The target is the response regulatory domain of two-component response regulator-like PRR73 from Oryza sativa subsp. indica.

Target sequence: RVLLVENDDSTRQVVSALLRKCCYEVIPAENGLHAWQCLEDLQNHIDLVLTEVVMPRLSGIGLLSKITSHKICKDIPVIMMSSNDSMGTVFKCLSKGAVDFLVKPIRKNELKNLWQHVW

Starting antibody Fv, with heavy and light chains each numbered sequentially: VH: QVQLQQSGPRLVRPSQTLSLTCAISGDPVFSYVLAWSWIRQSPSRGLEWLGRTYLSSGWKDDYAVSVKSRITVNPDTSRNQFTLQLNSVTPEDTALYYCARGIFFPSRGPGVFDYWGQGTLVTVSS VL: QSALTQPASVSGSPGQSITISCTGTSSDIGGYNYVSWYQQHPDKAPKVLLYEVSERMSGVSSRFSGSKSGNTASLTISGLQAEDQADYHCSSYDSSNGVVFGGGTKLTVL

Modelled complex:
Amino acid sequence: RVLLVENDDSTRQVVSALLRKCCYEVIPAENGLHAWQCLEDLQNHIDLVLTEVVMPRLSGIGLLSKITSHKICKDIPVIMMSSNDSMGTVFKCLSKGAVDFLVKPIRKNELKNLWQHVW
Amino acid sequence: QVQLQQSGPRLVRPSQTLSLTCAISGDPVFSYVLAWSWIRQSPSRGLEWLGRTYLSSGWKDDYAVSVKSRITVNPDTSRNQFTLQLNSVTPEDTALYYCARGIFFPSRGPGVFDYWGQGTLVTVSS
Amino acid sequence: QSALTQPASVSGSPGQSITISCTGTSSDIGGYNYVSWYQQHPDKAPKVLLYEVSERMSGVSSRFSGSKSGNTASLTISGLQAEDQADYHCSSYDSSNGVVFGGGTKLTVL
Repeated sequence: RVLLVENDDSTRQVVSALLRKCCYEVIPAENGLHAWQCLEDLQNHIDLVLTEVVMPRLSGIGLLSKITSHKICKDIPVIMMSSNDSMGTVFKCLSKGAVDFLVKPIRKNELKNLWQHVW
Repeated sequence: QVQLQQSGPRLVRPSQTLSLTCAISGDPVFSYVLAWSWIRQSPSRGLEWLGRTYLSSGWKDDYAVSVKSRITVNPDTSRNQFTLQLNSVTPEDTALYYCARGIFFPSRGPGVFDYWGQGTLVTVSS
Repeated sequence: QSALTQPASVSGSPGQSITISCTGTSSDIGGYNYVSWYQQHPDKAPKVLLYEVSERMSGVSSRFSGSKSGNTASLTISGLQAEDQADYHCSSYDSSNGVVFGGGTKLTVL
């Protein structure tokens, strides 16, 4: 089960469709605060988080920090996605505990292999 | 904590194949944003990038022109490591060999080497 | 022979500023902003200081700065300290040759 966190509606719909074509169960979230609410409800059984880096209110990096600091959620792999491929952004995401980083536009082959991060 | 640990023989005879292994801990070798490189250092040539492997639509490689005909860099996701094979070595291949992690986007070039192995001094001598 | 030219050695006294040059061509330093700088102490692997010409790695002192003009990149170390004594390497990217390095510069702190 994948928690997809993306504030842009069209991007969220496209990536959700691609994930479902790869046979993932998808819980969509429109921002970091919604995503955190989904994670706090342990009945959701979230195995992987795929999140946009820059979002209003609680950013993807902010969400990553909350996940990695949480005693139960800290083991959930977090993959960042962004149209911004600057090395500084990638260094920051990886240093905060992200397991991978995907550059938009997201491709089906990249999503197909996300299970290799679920451990 | 990302760590690169090298292993392999330190003496190789001319014309043989130099083989080195770089085991990765704290990081999966499988990554869409990382590339895994071999770099060597000698007094006469300084630092010399040899090549890398990286993940795109599948595993790809990129080799320095000077060694392209002799080199292979292979990822091994099951052991979380990558290897160097350098064929037909000569004494000019004597060097301190490093493995290194780098940030890599095909559209932005090689990035930077932020984690390095401990180095393996390889001597090619008869 | 290295693709990028660095002075073989430079020296400075504690507290001074020094600059190490790295000169290439329009096919590497002049054509791309992929210049990186590495510090290497004896018997140690290189440690990256700067990337993308002027961006400092996390944990690297603001005494280290980088710039480029035309085909020449520069590393400047201000407030020179004894522990700065090391070899310094520049690197760039060349579309034909891949990653290329300078020959290295030995910095001596007097």

All structures and outcomes here are computed predictions, not experimental measurements.

## Candidate 1: light 51

My guess from the modelling is that light p.Tyr51Lys greatly weakens binding. In the starting design, this framework tyrosine lies against target Met87 and Phe91. The variant gives no reliable pose, so its contacts are unknown, but a charged, flexible lysine is probably a poor replacement for a ring beside two hydrophobic side chains.

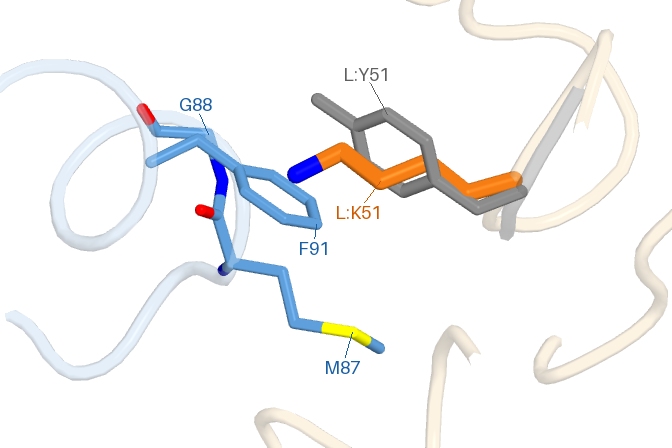
Light p.Tyr51Lys is laid onto the earlier pose, with the old side chain gray, the new one orange, and target Met87, Gly88 and Phe91 blue. The close-ups each come from a single predicted structure, whose polar contacts are dashed; only those that persist from model to model count as bonds in the text.

## Candidate 2: heavy 31 and 111

The variant assessed here combines heavy p.Ser31Phe and p.Gly111Tyr, and its predicted binding is weaker than that of the start. Heavy Ser31 in CDR-H1 hydrogen-bonds to target Asp100, while heavy Gly111 in CDR-H3 only grazes target Met87. Phenylalanine cannot make the serine's side-chain bond, and either new ring might crowd its surroundings. With two changes and no dependable pose, I can't divide the blame.

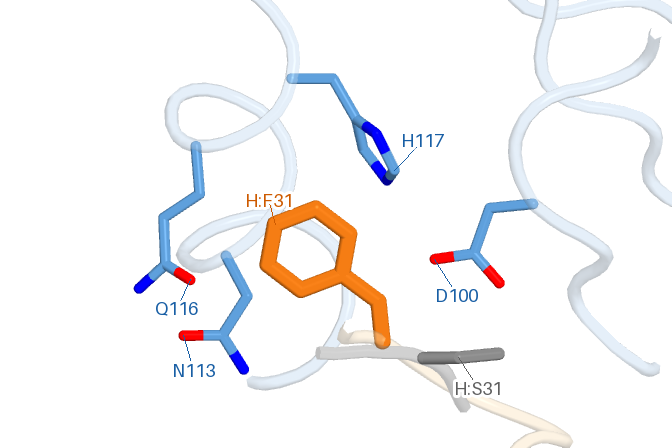
Heavy p.Ser31Phe is shown with target Asp100, Asn113, Gln116 and His117.

## Candidate 3: heavy 31 and 32

With heavy p.Ser31Gly and p.Tyr32Phe, predicted binding is severely impaired. Both original residues hydrogen-bond to target Asp100, heavy Tyr32 through its backbone. That tyrosine also rests against target Asp100, Leu102 and Glu110 and bonds to the backbone of target Asn109. The pair removes two hydroxyls, and glycine may loosen CDR-H1, but the variant cannot be placed well enough to check either explanation.

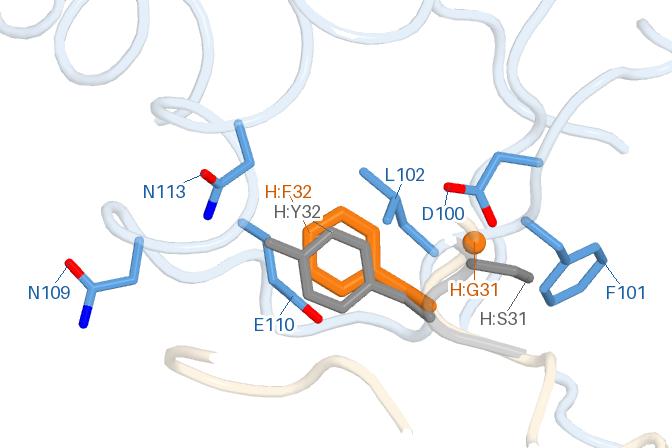
Heavy p.Ser31Gly and p.Tyr32Phe are shown with target residues including Asp100, Leu102, Asn109 and Glu110.

## Candidate 4: heavy 103

I expect heavy p.Ile103Val to strengthen binding relative to the start. The isoleucine in CDR-H3 contacts target Val90 and Phe91; valine keeps both and adds target Met87. A smaller side chain reaching an extra neighbour suggests that trimming one carbon lets the loop settle more closely onto this hydrophobic helix. The substitution is carried forward in the best design so far.

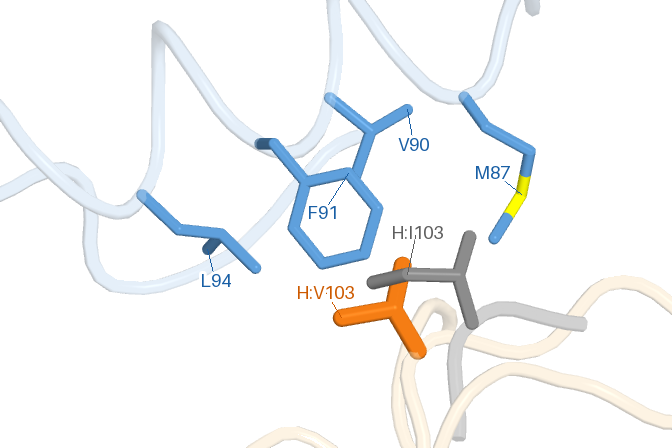
Heavy p.Ile103Val is shown with target Met87, Val90, Phe91 and Leu94.

## Candidate 5: heavy 103 and light 51

Here the variant carries heavy p.Val103Ile and light p.Tyr51Ile, and its modelled binding is far weaker than that of the best design so far. Heavy Val103 and light Tyr51 both meet target Met87 and Phe91, and no trustworthy pose emerges once they are replaced. The first substitution undoes the previous gain. The second probably adds to the damage, since a short, branched side chain cannot cover the same surface as a ring, but its share is not isolated.

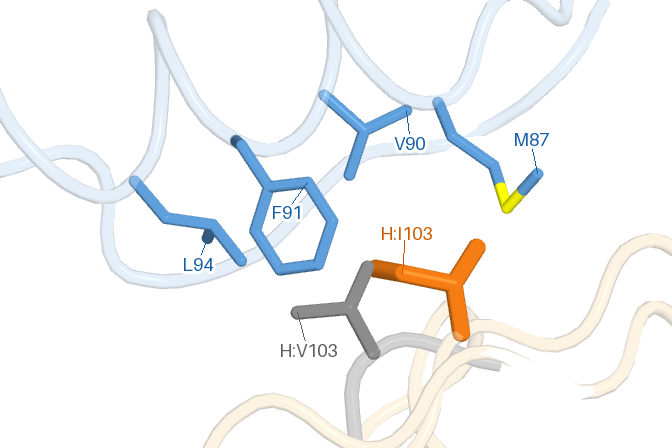
Heavy p.Val103Ile is shown with target Met87, Val90, Phe91 and Leu94.

## Candidate 6: heavy 32

Binding under heavy p.Tyr32Val is predicted to be impaired. Valine keeps the backbone hydrogen bond to target Asp100, but loses the packing against target Asp100, Leu102 and Glu110, along with the hydrogen bond that tyrosine makes to target Asn113 in the best design so far. Heavy Phe30 loses its contact with target Asn113 too. Valine seems too short to span this surface, so tyrosine stays.

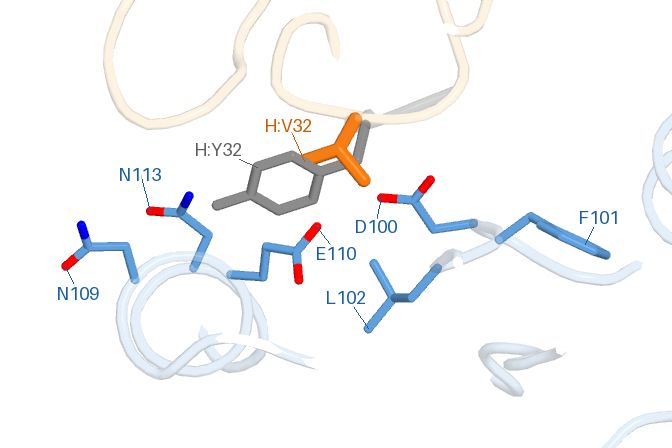
Heavy p.Tyr32Val is shown with target residues including Asp100, Leu102, Glu110 and Asn113.

## Candidate 7: heavy 104

My reading of the prediction is that heavy p.Phe104Gly strengthens binding. The phenylalanine has no consistent target contact, and glycine merely brushes target Met87. Elsewhere in CDR-H3, heavy Val103 trades target Val90 for Leu94, and heavy Arg108 loses its packing against target Asp85.

Those contacts don't clearly explain the gain. Removing an unused ring, or giving the backbone more freedom, may let the loop seat better. Glycine is kept alongside heavy Val103.

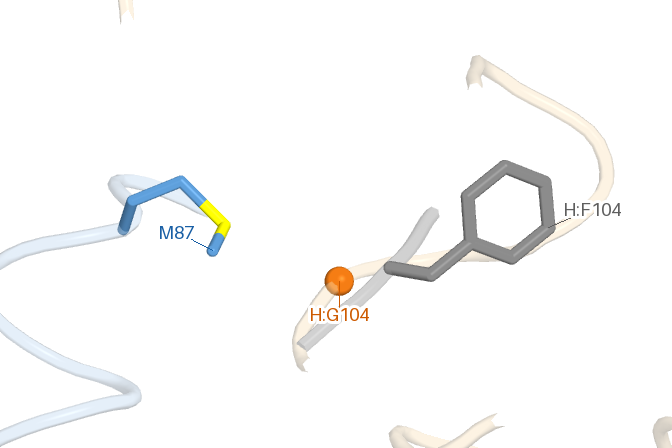
Heavy p.Phe104Gly is shown with target Met87.

## Candidate 8: heavy 28 and 55

This variant pairs heavy p.Pro28Ser with heavy p.Leu55Phe, and its computed binding is stronger than that of the best design so far. In CDR-H1, proline's contact with target Val99 gives way to a glancing one between serine and target His117. In CDR-H2, leucine has no stable partner, whereas phenylalanine lies against target Asn113. Heavy Tyr32 also gains a hydrogen bond to the backbone of target Glu110.

The benefit could come from the new ring, from freeing CDR-H1 of a rigid proline, or from both. The two substitutions go forward together.

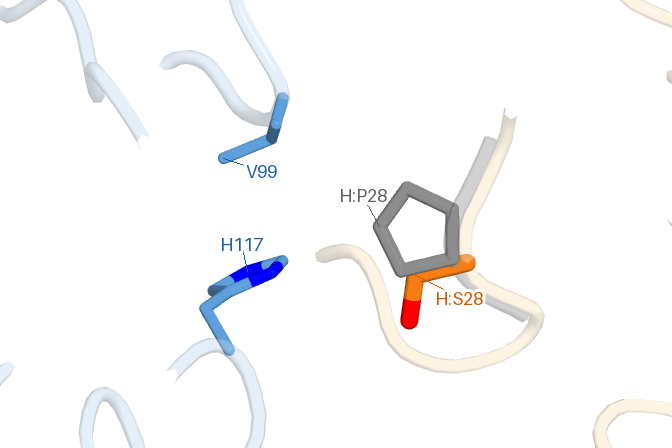
Heavy p.Pro28Ser is shown with target Val99 and His117.

## Candidate 9: heavy 32

Predicted binding is roughly preserved under heavy p.Tyr32Phe. Phenylalanine retains the backbone bond to target Asp100 and the packing against target Asp100, Leu102 and Glu110, while the bonds to the backbone of target Asn109 and Glu110 disappear. The ring therefore seems to matter more than the hydroxyl.

This also casts suspicion on heavy p.Ser31Gly in candidate 3, although the background there differs. With no clear gain, tyrosine remains.

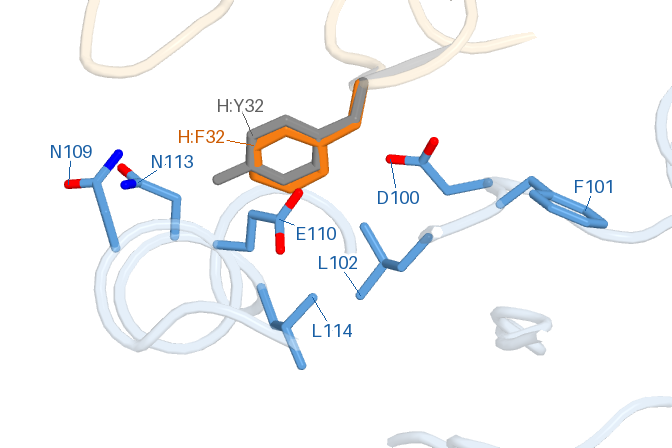
Heavy p.Tyr32Phe is shown with target residues including Asp100, Leu102, Asn109 and Glu110.

## Candidate 10: light 57

Going by the model, my guess is that light p.Met57Phe leaves binding about unchanged. At this CDR-L2 position, both methionine and phenylalanine lean on target Phe91. The ring finds no additional partner and apparently offers no more than the flexible hydrophobic chain does, so methionine is retained.

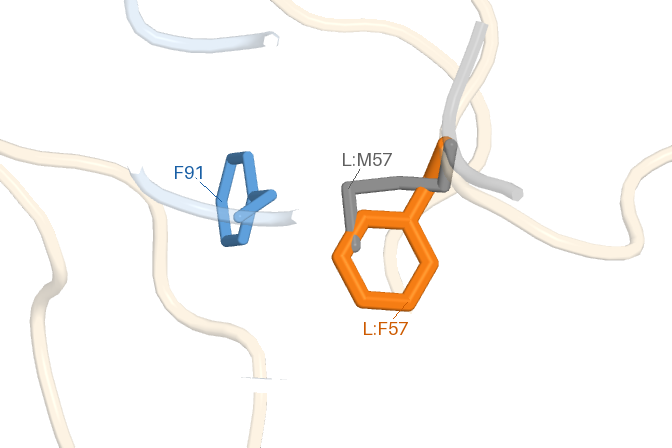
Light p.Met57Phe is shown with target Phe91.

## Candidate 11: heavy 104

For the heavy p.Gly104Trp variant, predicted binding is far weaker than that of the best design so far. Glycine's faint touch on target Met87 is gone, and tryptophan makes no lasting contact of its own. Over in CDR-H1, heavy Val33 loses both its packing against target Leu94 and its backbone bond to target Asp100. Since glycine also outperforms phenylalanine here, I infer that bulk at this position disturbs how the loops sit. Glycine stays.

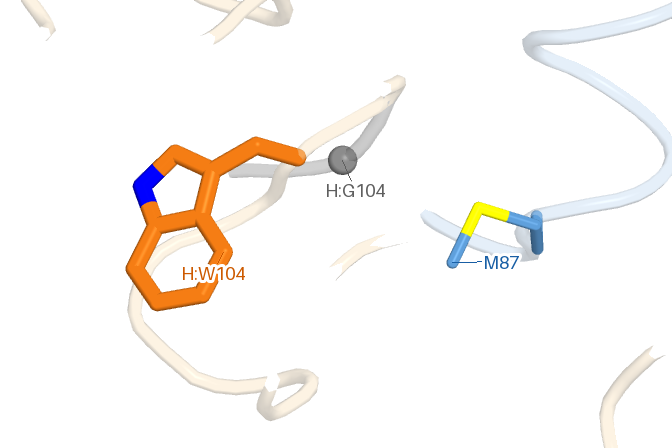
Heavy p.Gly104Trp is shown with target Met87.

## Candidate 12: heavy 103

Under heavy p.Val103Trp, modelled binding is badly impaired. Valine nestles among target Met87, Phe91 and Leu94, whereas the tryptophan variant has no convincing placement. Even isoleucine fares worse than valine, so the likely problem is space: an indole is hydrophobic enough but too large. Valine is kept.

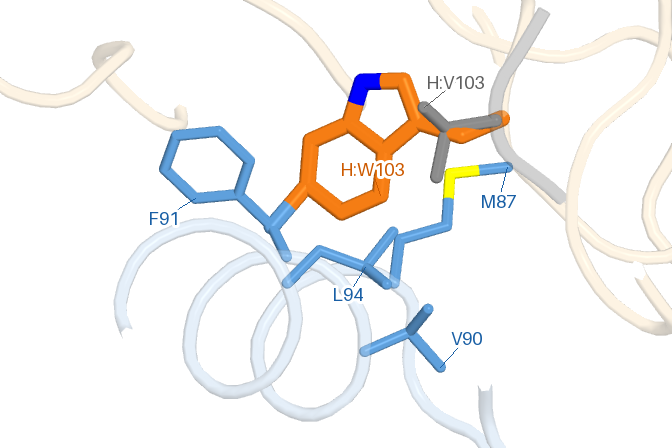
Heavy p.Val103Trp is shown with target Met87, Val90, Phe91 and Leu94.

## Candidate 13: heavy 32 and 108

I expect heavy p.Tyr32Lys together with heavy p.Arg108Met to weaken binding greatly. Lysine keeps the backbone bond to target Asp100 and the contacts with target Leu102 and Glu110, even forming a salt bridge with the latter. However, it loses tyrosine's other hydrogen bonds and its packing against target Asp100, and brings a positive charge near target Arg107.

In CDR-H3, arginine lies against target Asp85 and forms a salt bridge with it, while neutral methionine hardly reaches it. Heavy Val112 picks up target Met87, but the new contacts apparently fail to cover the losses. Either substitution could dominate, and neither is kept.

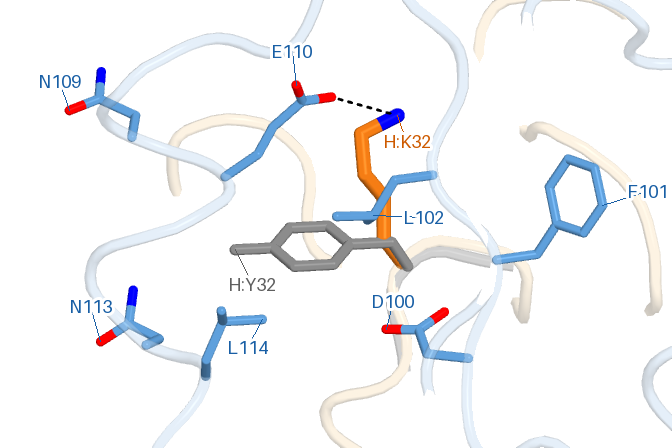
Heavy p.Tyr32Lys is shown with target residues including Asp100, Leu102, Asn109 and Glu110.

## Candidate 14: light 52 and 57

The variant in question has light p.Glu52Met and p.Met57Tyr, and its predicted binding is weaker than that of the best design so far. Light Glu52 sits against target Met87, which the replacement methionine only skims despite being more hydrophobic. Tyrosine at light 57 maintains the contact with target Phe91. Since phenylalanine is tolerated there, I suspect position 52, though the tyrosine hydroxyl could also carry a cost. Both substitutions are dropped.

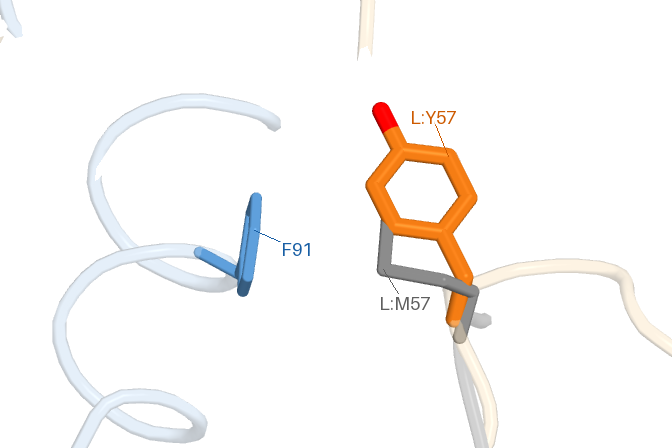
Light p.Met57Tyr is shown with target Phe91.

## The best design and what the predictions favor

Candidate 8 is the best overall, carrying heavy p.Pro28Ser, p.Leu55Phe, p.Ile103Val and p.Phe104Gly. It is predicted to bind far better than the start, with a confidently modelled interface.

Its sequence: VH: QVQLQQSGPRLVRPSQTLSLTCAISGDSVFSYVLAWSWIRQSPSRGLEWLGRTYFSSGWKDDYAVSVKSRITVNPDTSRNQFTLQLNSVTPEDTALYYCARGVGFPSRGPGVFDYWGQGTLVTVSS VL: QSALTQPASVSGSPGQSITISCTGTSSDIGGYNYVSWYQQHPDKAPKVLLYEVSERMSGVSSRFSGSKSGNTASLTISGLQAEDQADYHCSSYDSSNGVVFGGGTKLTVL

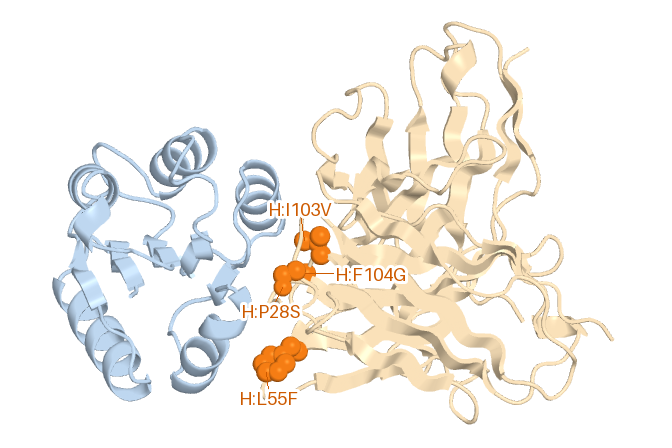
The whole complex is shown with the target pale blue, the binder pale orange, and the side chains that differ from the start as orange spheres.

The predictions favor a close hydrophobic fit around target Met87, Phe91 and Leu94. That means a compact valine at heavy 103, glycine at heavy 104, and tyrosine retained at light 51. Light 57 accepts methionine or phenylalanine, while light Glu52 is best left alone on present evidence.

Around target Asp100, Leu102 and Glu110, they favor an aromatic ring at heavy 32, with the hydroxyl optional. Heavy Ser31 bonding to target Asp100, heavy Arg108 pairing with target Asp85, and the combination of heavy Ser28 and Phe55 also look worth keeping, though that evidence comes from paired substitutions. Heavy Phe30, Val33, Phe105, Val112 and Asp114 supply further contacts, but their alternatives are untested.

The changes to avoid are large rings at heavy 103 or 104, a short side chain at heavy 32, and lysine at light 51 or, less certainly, heavy 32. Overall, the predictions favor keeping the rings that already lie against the target and trimming bulk where CDR-H3 appears to need room.